Biochemist: The target is a pyrimidine 5'-nucleotidase from Chloroflexota, or possibly one domain of it: MPMKKFETLFFDLDATLYSPSSGLWKLIKNRIAQYTMKCTGLPETEAQQIREVYLEKYGTTLAGLQRHYQVDTKDYLDYVHNVPLANYITPNPQLRVMLESLPQKKWVFTNSDMPHVERVLGILGIEDLFSGVADVYALDFNIKPMPEAYERTLAMAGNPDPQTCVLLDDRIENLVTAGKMGFYTVLVNVFDSPNGSQFNANLHIQDLLDLPAKMPELWDVS

The starting design is an 87-residue minibinder: SLTREERRAVKRRIRNMVVRILKRLGVLTDDVKRQLREIFDAMGDSLNIDALQALLQRVKSKASPTVAESIQALMQLVALTVERALQ

The two are predicted to dock like this:
Amino acid sequence: MPMKKFETLFFDLDATLYSPSSGLWKLIKNRIAQYTMKCTGLPETEAQQIREVYLEKYGTTLAGLQRHYQVDTKDYLDYVHNVPLANYITPNPQLRVMLESLPQKKWVFTNSDMPHVERVLGILGIEDLFSGVADVYALDFNIKPMPEAYERTLAMAGNPDPQTCVLLDDRIENLVTAGKMGFYTVLVNVFDSPNGSQFNANLHIQDLLDLPAKMPELWDVS
Amino acid sequence: SLTREERRAVKRRIRNMVVRILKRLGVLTDDVKRQLREIFDAMGDSLNIDALQALLQRVKSKASPTVAESIQALMQLVALTVERALQ
Repeated sequence: MPMKKFETLFFDLDATLYSPSSGLWKLIKNRIAQYTMKCTGLPETEAQQIREVYLEKYGTTLAGLQRHYQVDTKDYLDYVHNVPLANYITPNPQLRVMLESLPQKKWVFTNSDMPHVERVLGILGIEDLFSGVADVYALDFNIKPMPEAYERTLAMAGNPDPQTCVLLDDRIENLVTAGKMGFYTVLVNVFDSPNGSQFNANLHIQDLLDLPAKMPELWDVS
Repeated sequence: SLTREERRAVKRRIRNMVVRILKRLGVLTDDVKRQLREIFDAMGDSLNIDALQALLQRVKSKASPTVAESIQALMQLVALTVERALQ
């Protein structure tokens, strides 16, 4: 009899609203490594190690670079997202129809910035389906998986009860924090299970188009 | 294998998706609503979507190209939903 009614869906952008198999997220990660090489003066192998260490320690490579080097945020974001997106992602009519069929409010919750969000959603043909975007600037650089990111994002969305909120994300660390704050968590990952992790999202799907089959609560009409 | 309750939940989900999309596309006429009601009533617990797909194809055939593309995507999403639910 308890009906789990969801009111608001929060979607990560990169590798969640488009498949990592597109190659786009890999290209962006390579741009991040290139920027890290320029900032640190280190060769690629060491820059990749720093990129991973900072991602683990600070939640994003940018946060680590800002702490340890002189990094202009806009310069970083413009550089790492300066990629030919249309070569890697295309309009996705099935995703559009699925998102249109959902009665909940939809938000983007991303550690990246609004220009990148607008370009990606525009190419996918889904930008008009979202009520808002919590980007790195709206979060005042308190980004996932920091608890403040989730508090700020909830406030932007009108302070819904976290137990009525869903986070769909490809990174386990982001879902751990969401779960602790009461969100329903959906891991969107093309792999079966991350090695070495004991985290169990409430739902694990490999493709957002699995939602109609795997998460019945989203289409319940009261 | 799905229980009867699970099949009913999938059916309800498909109905809600279809109705919401056809309404947004401006093609959910009273006649289409009536046919949908009859189709879902006749479907019972079977998840046999042949009659639904035939109706959607007829609505698609009368639609503008842009609306027809959306109906095609809906037909594909419905088929995928049943396929994934039965796995």

Where do they meet?

Structural biologist: Binder helices 1 and 4 cover two target stretches, Pro93 to Pro103 and Leu209 to Asp220; every residue numbered above 87 is the target's. Val97, Met98, Leu209, Trp219 and several prolines offer nonpolar surface, while Glu100, Asp210 and Asp220 pair with binder arginines. All structures and outcomes here are computed, with no experimental measurement behind them.

Biochemist: What does p.Met17Ile + p.Lys62Gly do?

Structural biologist: It gives a predicted gain and becomes the reference, the design that mutants are built on and compared with. In helix 1, Ile17 keeps methionine's contacts with Pro212 and Trp219 and adds Ser101, while binder Gln76 gains a hydrogen bond to Gln94. Position 62, in helix 3, has no lasting target contact, but neither mutation can be credited alone.

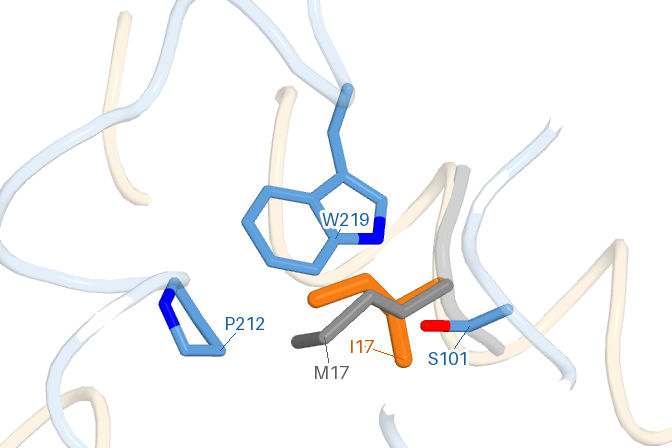
Mutation p.Met17Ile, old side chain gray and new orange, with target Ser101, Pro212 and Trp219 in blue. These views use one predicted model apiece and draw its polar contacts as dashes; a bond that most other predictions lack is treated as absent in the text.

Biochemist: And p.Arg13Ala + p.Val78Thr?

Structural biologist: This mutant is predicted to bind more tightly, so both mutations join the reference. In helix 1, Ala13 gives up arginine's hydrogen bond to the Pro212 backbone and salt bridge to Asp220, yet still meets Pro216 and Trp219. Binder Ala9 now reaches Pro216, although Ala73 leaves Val97. A smaller side chain may let helix 1 settle closer, but Thr78, off the interface, could also contribute.

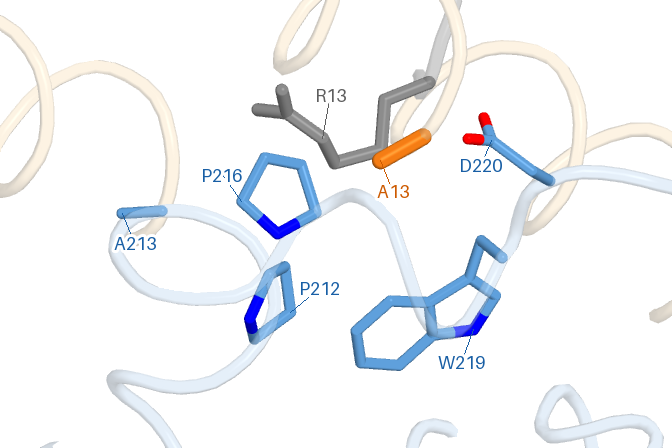
Mutation p.Arg13Ala with target Pro212, Pro216, Trp219 and Asp220.

Biochemist: How about p.Arg20Ala + p.Ala73Ser?

Structural biologist: The prediction hardly moves, so the reference stands. Ala20 stays against Ser101 but loses arginine's hydrogen bond to that backbone and its contact with Pro103. In helix 4, Ser73 touches Pro93 as alanine does, and Arg84 adds a salt bridge to Asp207.

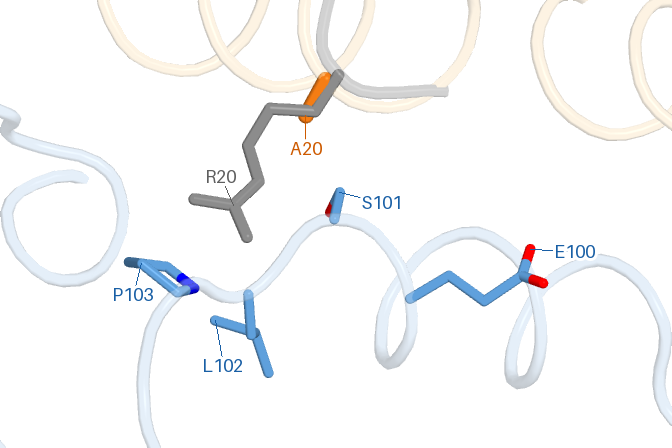
Mutation p.Arg20Ala beside target Ser101 and Pro103.

Biochemist: What about p.Arg20Phe + p.Ala73His?

Structural biologist: It comes out level. The Phe20 ring lies against Glu100 and Ser101, unable to donate arginine's hydrogen bond, and His73 keeps Pro93. That bond seems dispensable, though Arg84 again reaches Asp207 and might compensate.

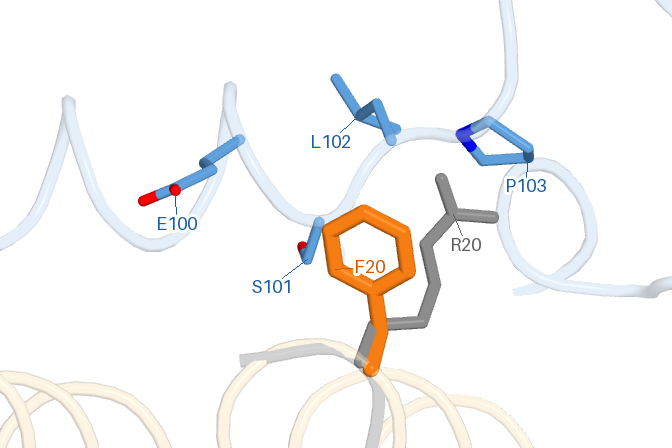
Mutation p.Arg20Phe beside target Glu100 and Ser101.

Biochemist: What happens with p.Ile17Met + p.Ile49Thr?

Structural biologist: No real change is predicted. Met17 holds Ser101 and Pro212 but loses Trp219, and loop position 49 stays off the target. This cautions against attributing the earlier gain to isoleucine alone.

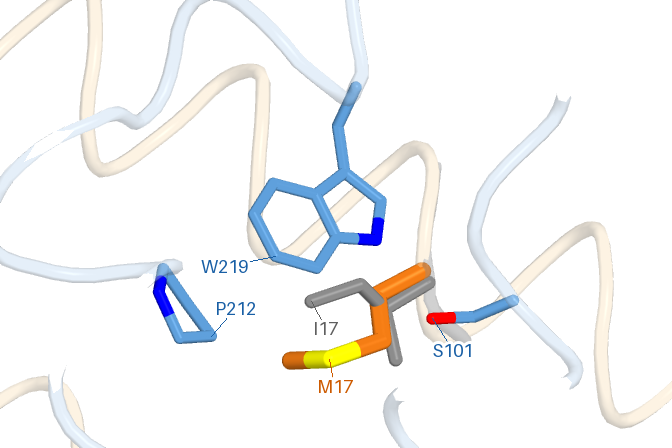
Mutation p.Ile17Met with target Ser101, Pro212 and Trp219.

Biochemist: And p.Ser64Asn + p.Gln72Glu?

Structural biologist: It ties with the reference. Neither loop position 64 nor position 72 in helix 4 engages the target before or after, so the new negative charge has no partner there.

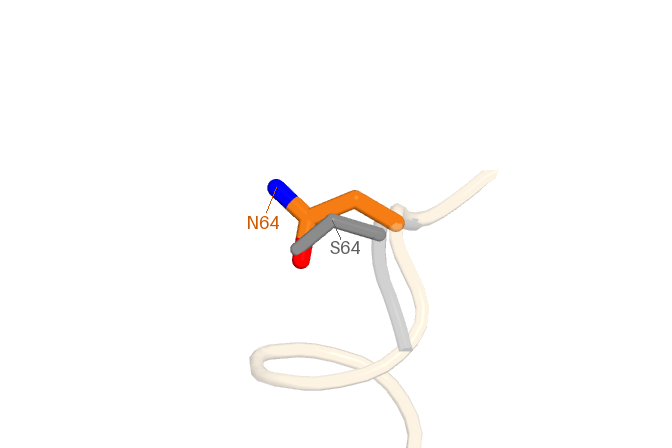
Mutation p.Ser64Asn, with no target residue close enough to draw.

Biochemist: How does p.Glu5Ala + p.Gly62Arg fare?

Structural biologist: Predicted binding is essentially unchanged. The binder becomes more positive, but at positions in helices 1 and 3 without persistent target contacts. Arg84 picks up Asp207, to no evident benefit.

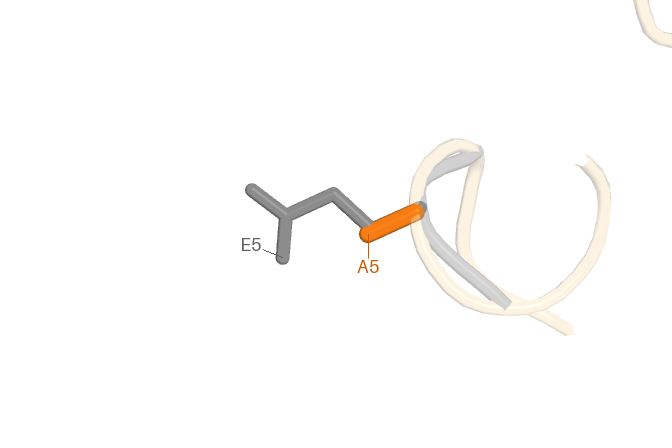
Mutation p.Glu5Ala, with no target residue within drawing range.

Biochemist: What of p.Leu80Ser + p.Thr81Phe?

Structural biologist: The result is neutral. In helix 4, Ser80 loses leucine's nonpolar contact with Leu209 and only grazes Gln94, while Phe81 rests on Pro212 and Ala213 as threonine does. Binder Leu77 now reaches Leu209 and Gln94, perhaps covering for the missing leucine.

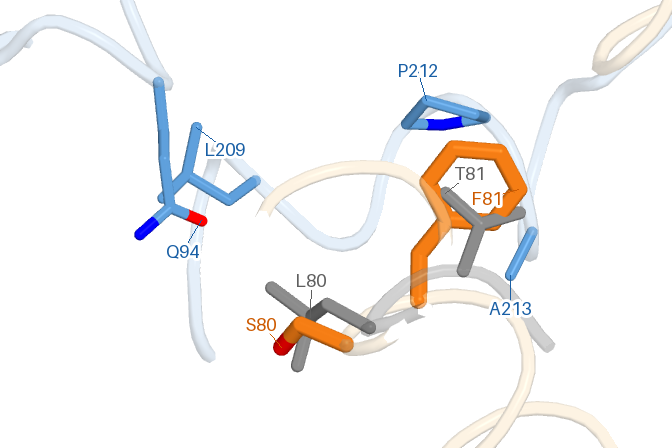
Mutations p.Leu80Ser + p.Thr81Phe with target Gln94, Leu209, Pro212 and Ala213.

Biochemist: And p.Arg24Asn + p.Leu74Met?

Structural biologist: Neither gain nor loss is predicted. Arg24 lies along Glu100 and hydrogen-bonds to its backbone; the shorter asparagine still finds a hydrogen bond to that residue. Met74 takes over leucine's contact with Val97, one hydrophobic side chain standing in for another.

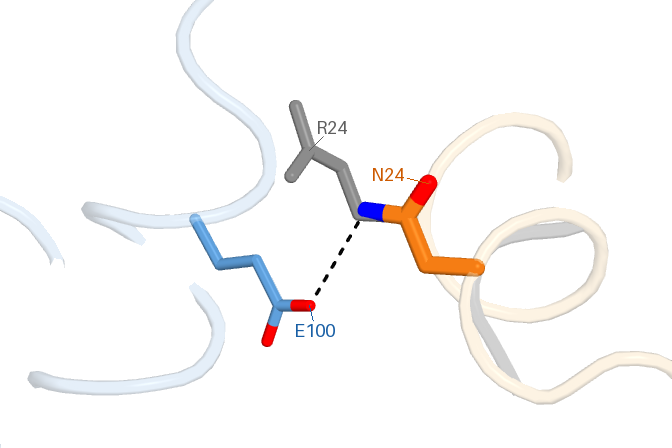
Mutation p.Arg24Asn beside target Glu100.

Biochemist: What does p.Ala13Phe + p.Thr81Val do?

Structural biologist: It brings a large predicted loss and is not kept. Phe13 touches Pro212 and Trp219 but not alanine's partner Pro216, and Val81 retains Pro212 but loses Ala213. The binder shifts on the target, taking Ile17 off both Pro212 and Trp219. The rigid ring plausibly wedges helix 1 away, although Val81 may share responsibility.

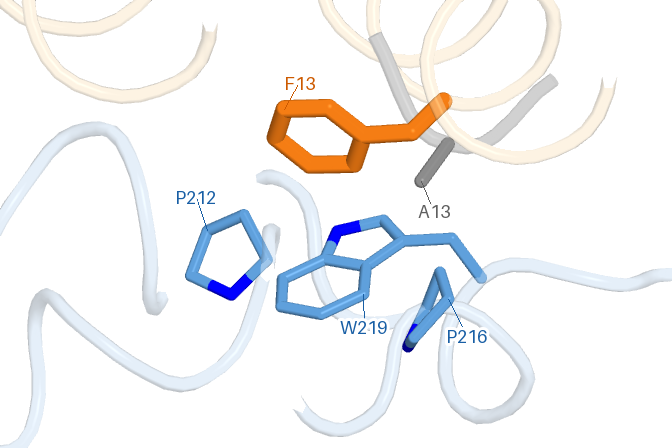
Mutation p.Ala13Phe with target Pro212, Pro216 and Trp219.

Biochemist: How about p.Ala13Arg + p.Ile17Met?

Structural biologist: It comes out behind in the prediction, so the reference holds. Arg13 regains its hydrogen bond to the Pro212 backbone, Met17 keeps isoleucine's partners and Ala73 recovers Val97, but Ala9 loses Pro216. Because Gly62 and Thr78 remain, this isolates the value of Ala13 and Ile17 as a pair. With Met17 tolerated earlier, arginine's bulk is the likelier cause, despite its extra bond.

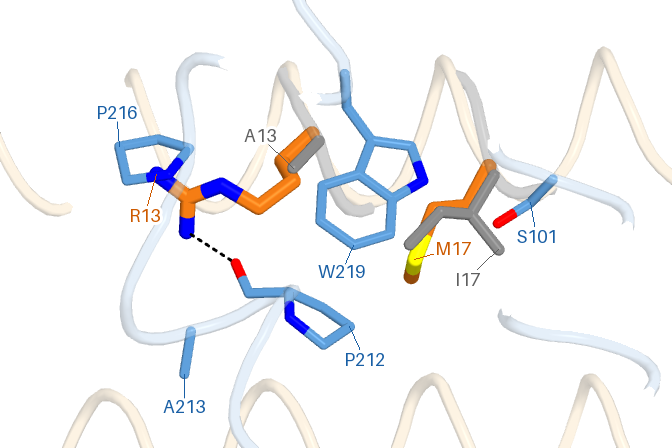
Mutations p.Ala13Arg + p.Ile17Met with target Ser101, Pro212, Pro216 and Trp219.

Biochemist: And p.Gly44Lys + p.Thr66Glu?

Structural biologist: The prediction stays about the same. The new charges, in a loop and in helix 4, sit outside the interface like the residues they replace.

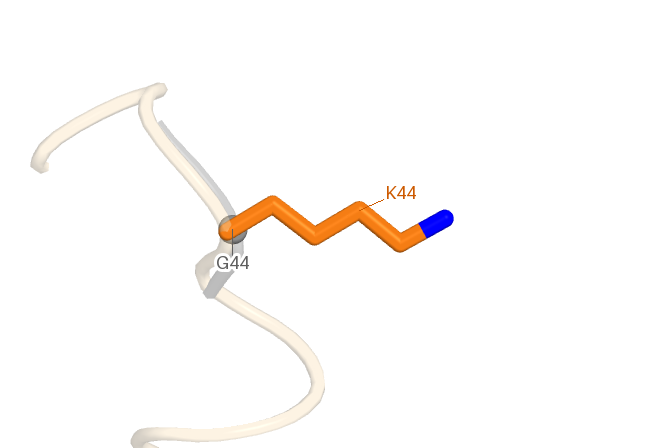
Mutation p.Gly44Lys, with no target residue near enough to show.

Biochemist: What about p.Ser64Pro + p.Glu69Gln?

Structural biologist: It matches the reference. Loop position 64 remains clear of the target, and Gln69 in helix 4 drops glutamate's glancing contact with Pro93, which apparently counts for little.

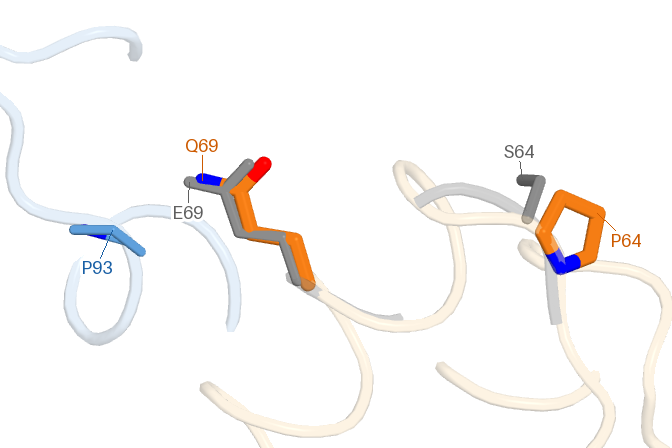
Mutations p.Ser64Pro + p.Glu69Gln with target Pro93.

Biochemist: How does p.Arg20Trp + p.Ser70Thr compare?

Structural biologist: It is predicted to bind about as tightly. Trp20 keeps Ser101, loses Pro103 and hydrogen-bonds to the backbone of Glu100 instead of Ser101. Thr70, like serine, just brushes Val97. Position 20 appears to have room for very different sizes.

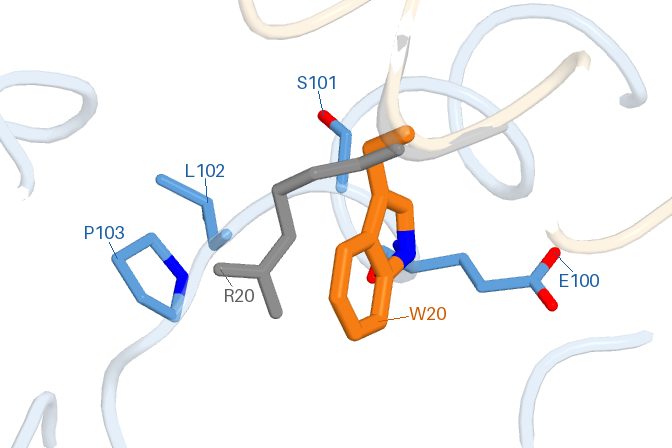
Mutation p.Arg20Trp beside target Glu100, Ser101 and Pro103.

Biochemist: And p.Ile17Leu + p.Ala73Gln?

Structural biologist: The prediction is a draw. Leucine, isoleucine's isomer, likewise meets Ser101, Pro212 and Trp219, and the longer Gln73 spans Pro93 and Val97. Binder Asn16 settles against Trp219, while Gln76 loses its packing with Gln94.

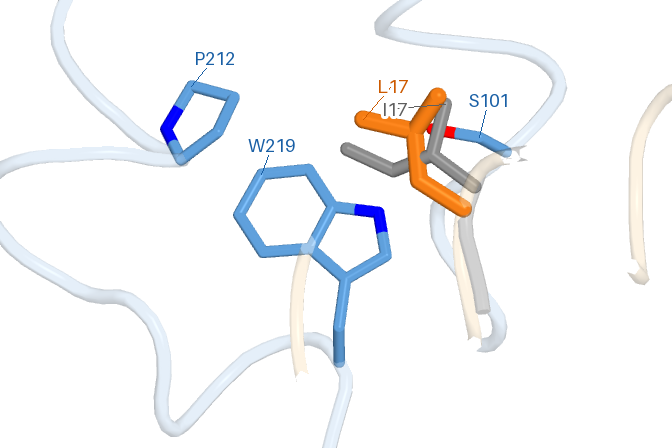
Mutation p.Ile17Leu with target Ser101, Pro212 and Trp219.

Biochemist: What happens with p.Ala13Val + p.Ala73Asn?

Structural biologist: There is no appreciable predicted change. Val13 keeps Pro216 and Trp219 and adds Pro212, while Asn73 stays on Pro93. Binder Thr81 loses Ala213, and Arg84 gains contacts with Asp207, Leu209 and Asp210. Valine seems compact enough for position 13.

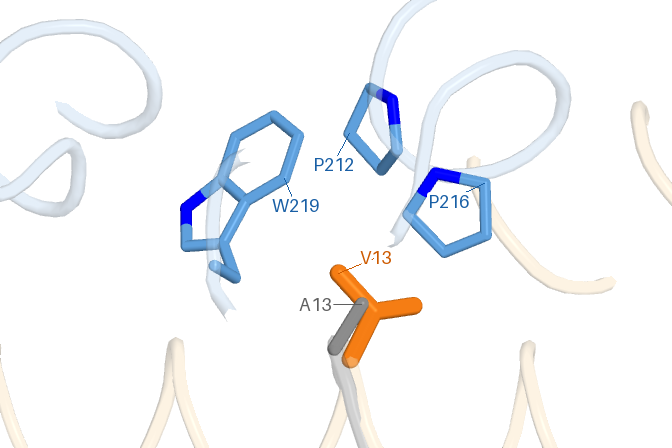
Mutation p.Ala13Val with target Pro212, Pro216 and Trp219.

Biochemist: And p.Ala9Leu + p.Arg12Lys?

Structural biologist: It comes out even. In helix 1, Leu9 meets Pro216 as alanine does, and Lys12 lies against Asp220, its positive charge preserving arginine's salt bridge. Binder Ala73 also picks up Gln94.

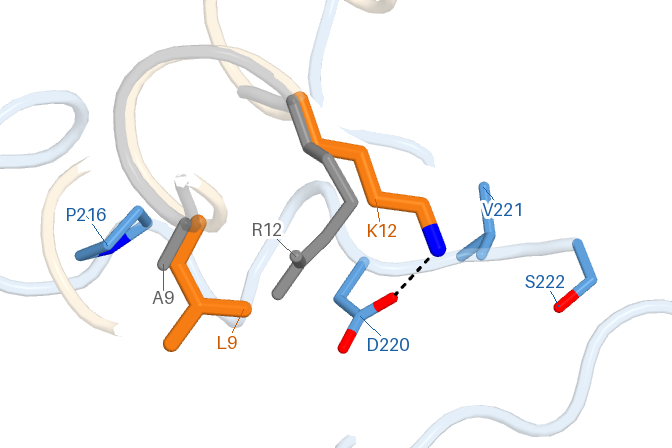
Mutations p.Ala9Leu + p.Arg12Lys with target Pro216 and Asp220.

Biochemist: Which design is best overall?

Structural biologist: The reference carrying p.Arg13Ala + p.Met17Ile + p.Lys62Gly + p.Val78Thr. It comes out far ahead of the start in the prediction, with a confidently modelled interface.

Its sequence is: SLTREERRAVKRAIRNIVVRILKRLGVLTDDVKRQLREIFDAMGDSLNIDALQALLQRVKSGASPTVAESIQALMQLTALTVERALQ

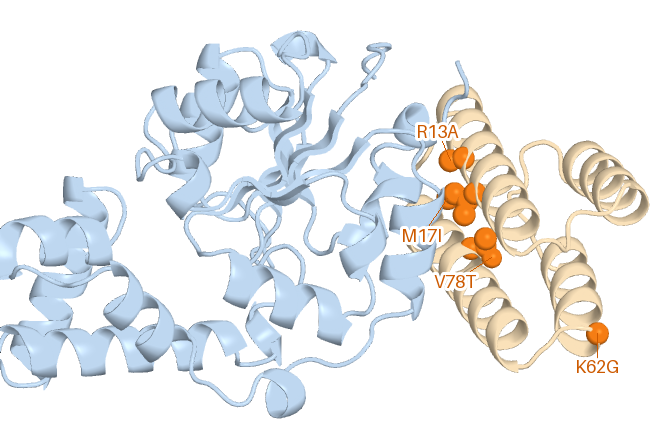
The final complex, target pale blue and binder pale orange, with side chains that differ from the start as orange spheres.

Biochemist: So what does this target want from a binder?

Structural biologist: The predictions favor a close nonpolar fit of helix 1 against target Pro212, Pro216 and Trp219. That means a small residue at 13, alanine or valine, and an aliphatic one at 17, where leucine or methionine can stand in for isoleucine. Binder Ala9 and Val10 also cover Pro216. Ile21, Leu74 and Leu77 gather around Val97, while Leu80 meets Leu209 and Thr81 meets Pro212 and Ala213.

Around these lie the polar contacts: a positive residue at 12 for Asp220, Arg84 for Asp210, Asn16 for the Trp219 backbone and Gln76 for Gln94, though no mutant tests whether they are required. Positions 20 and 73 accept varied side chains, and adding charge away from the interface brings no predicted gain. Although mutations always come in pairs here, the predictions argue most clearly against bulk at 13, whether phenylalanine or arginine, even when it offers an extra hydrogen bond.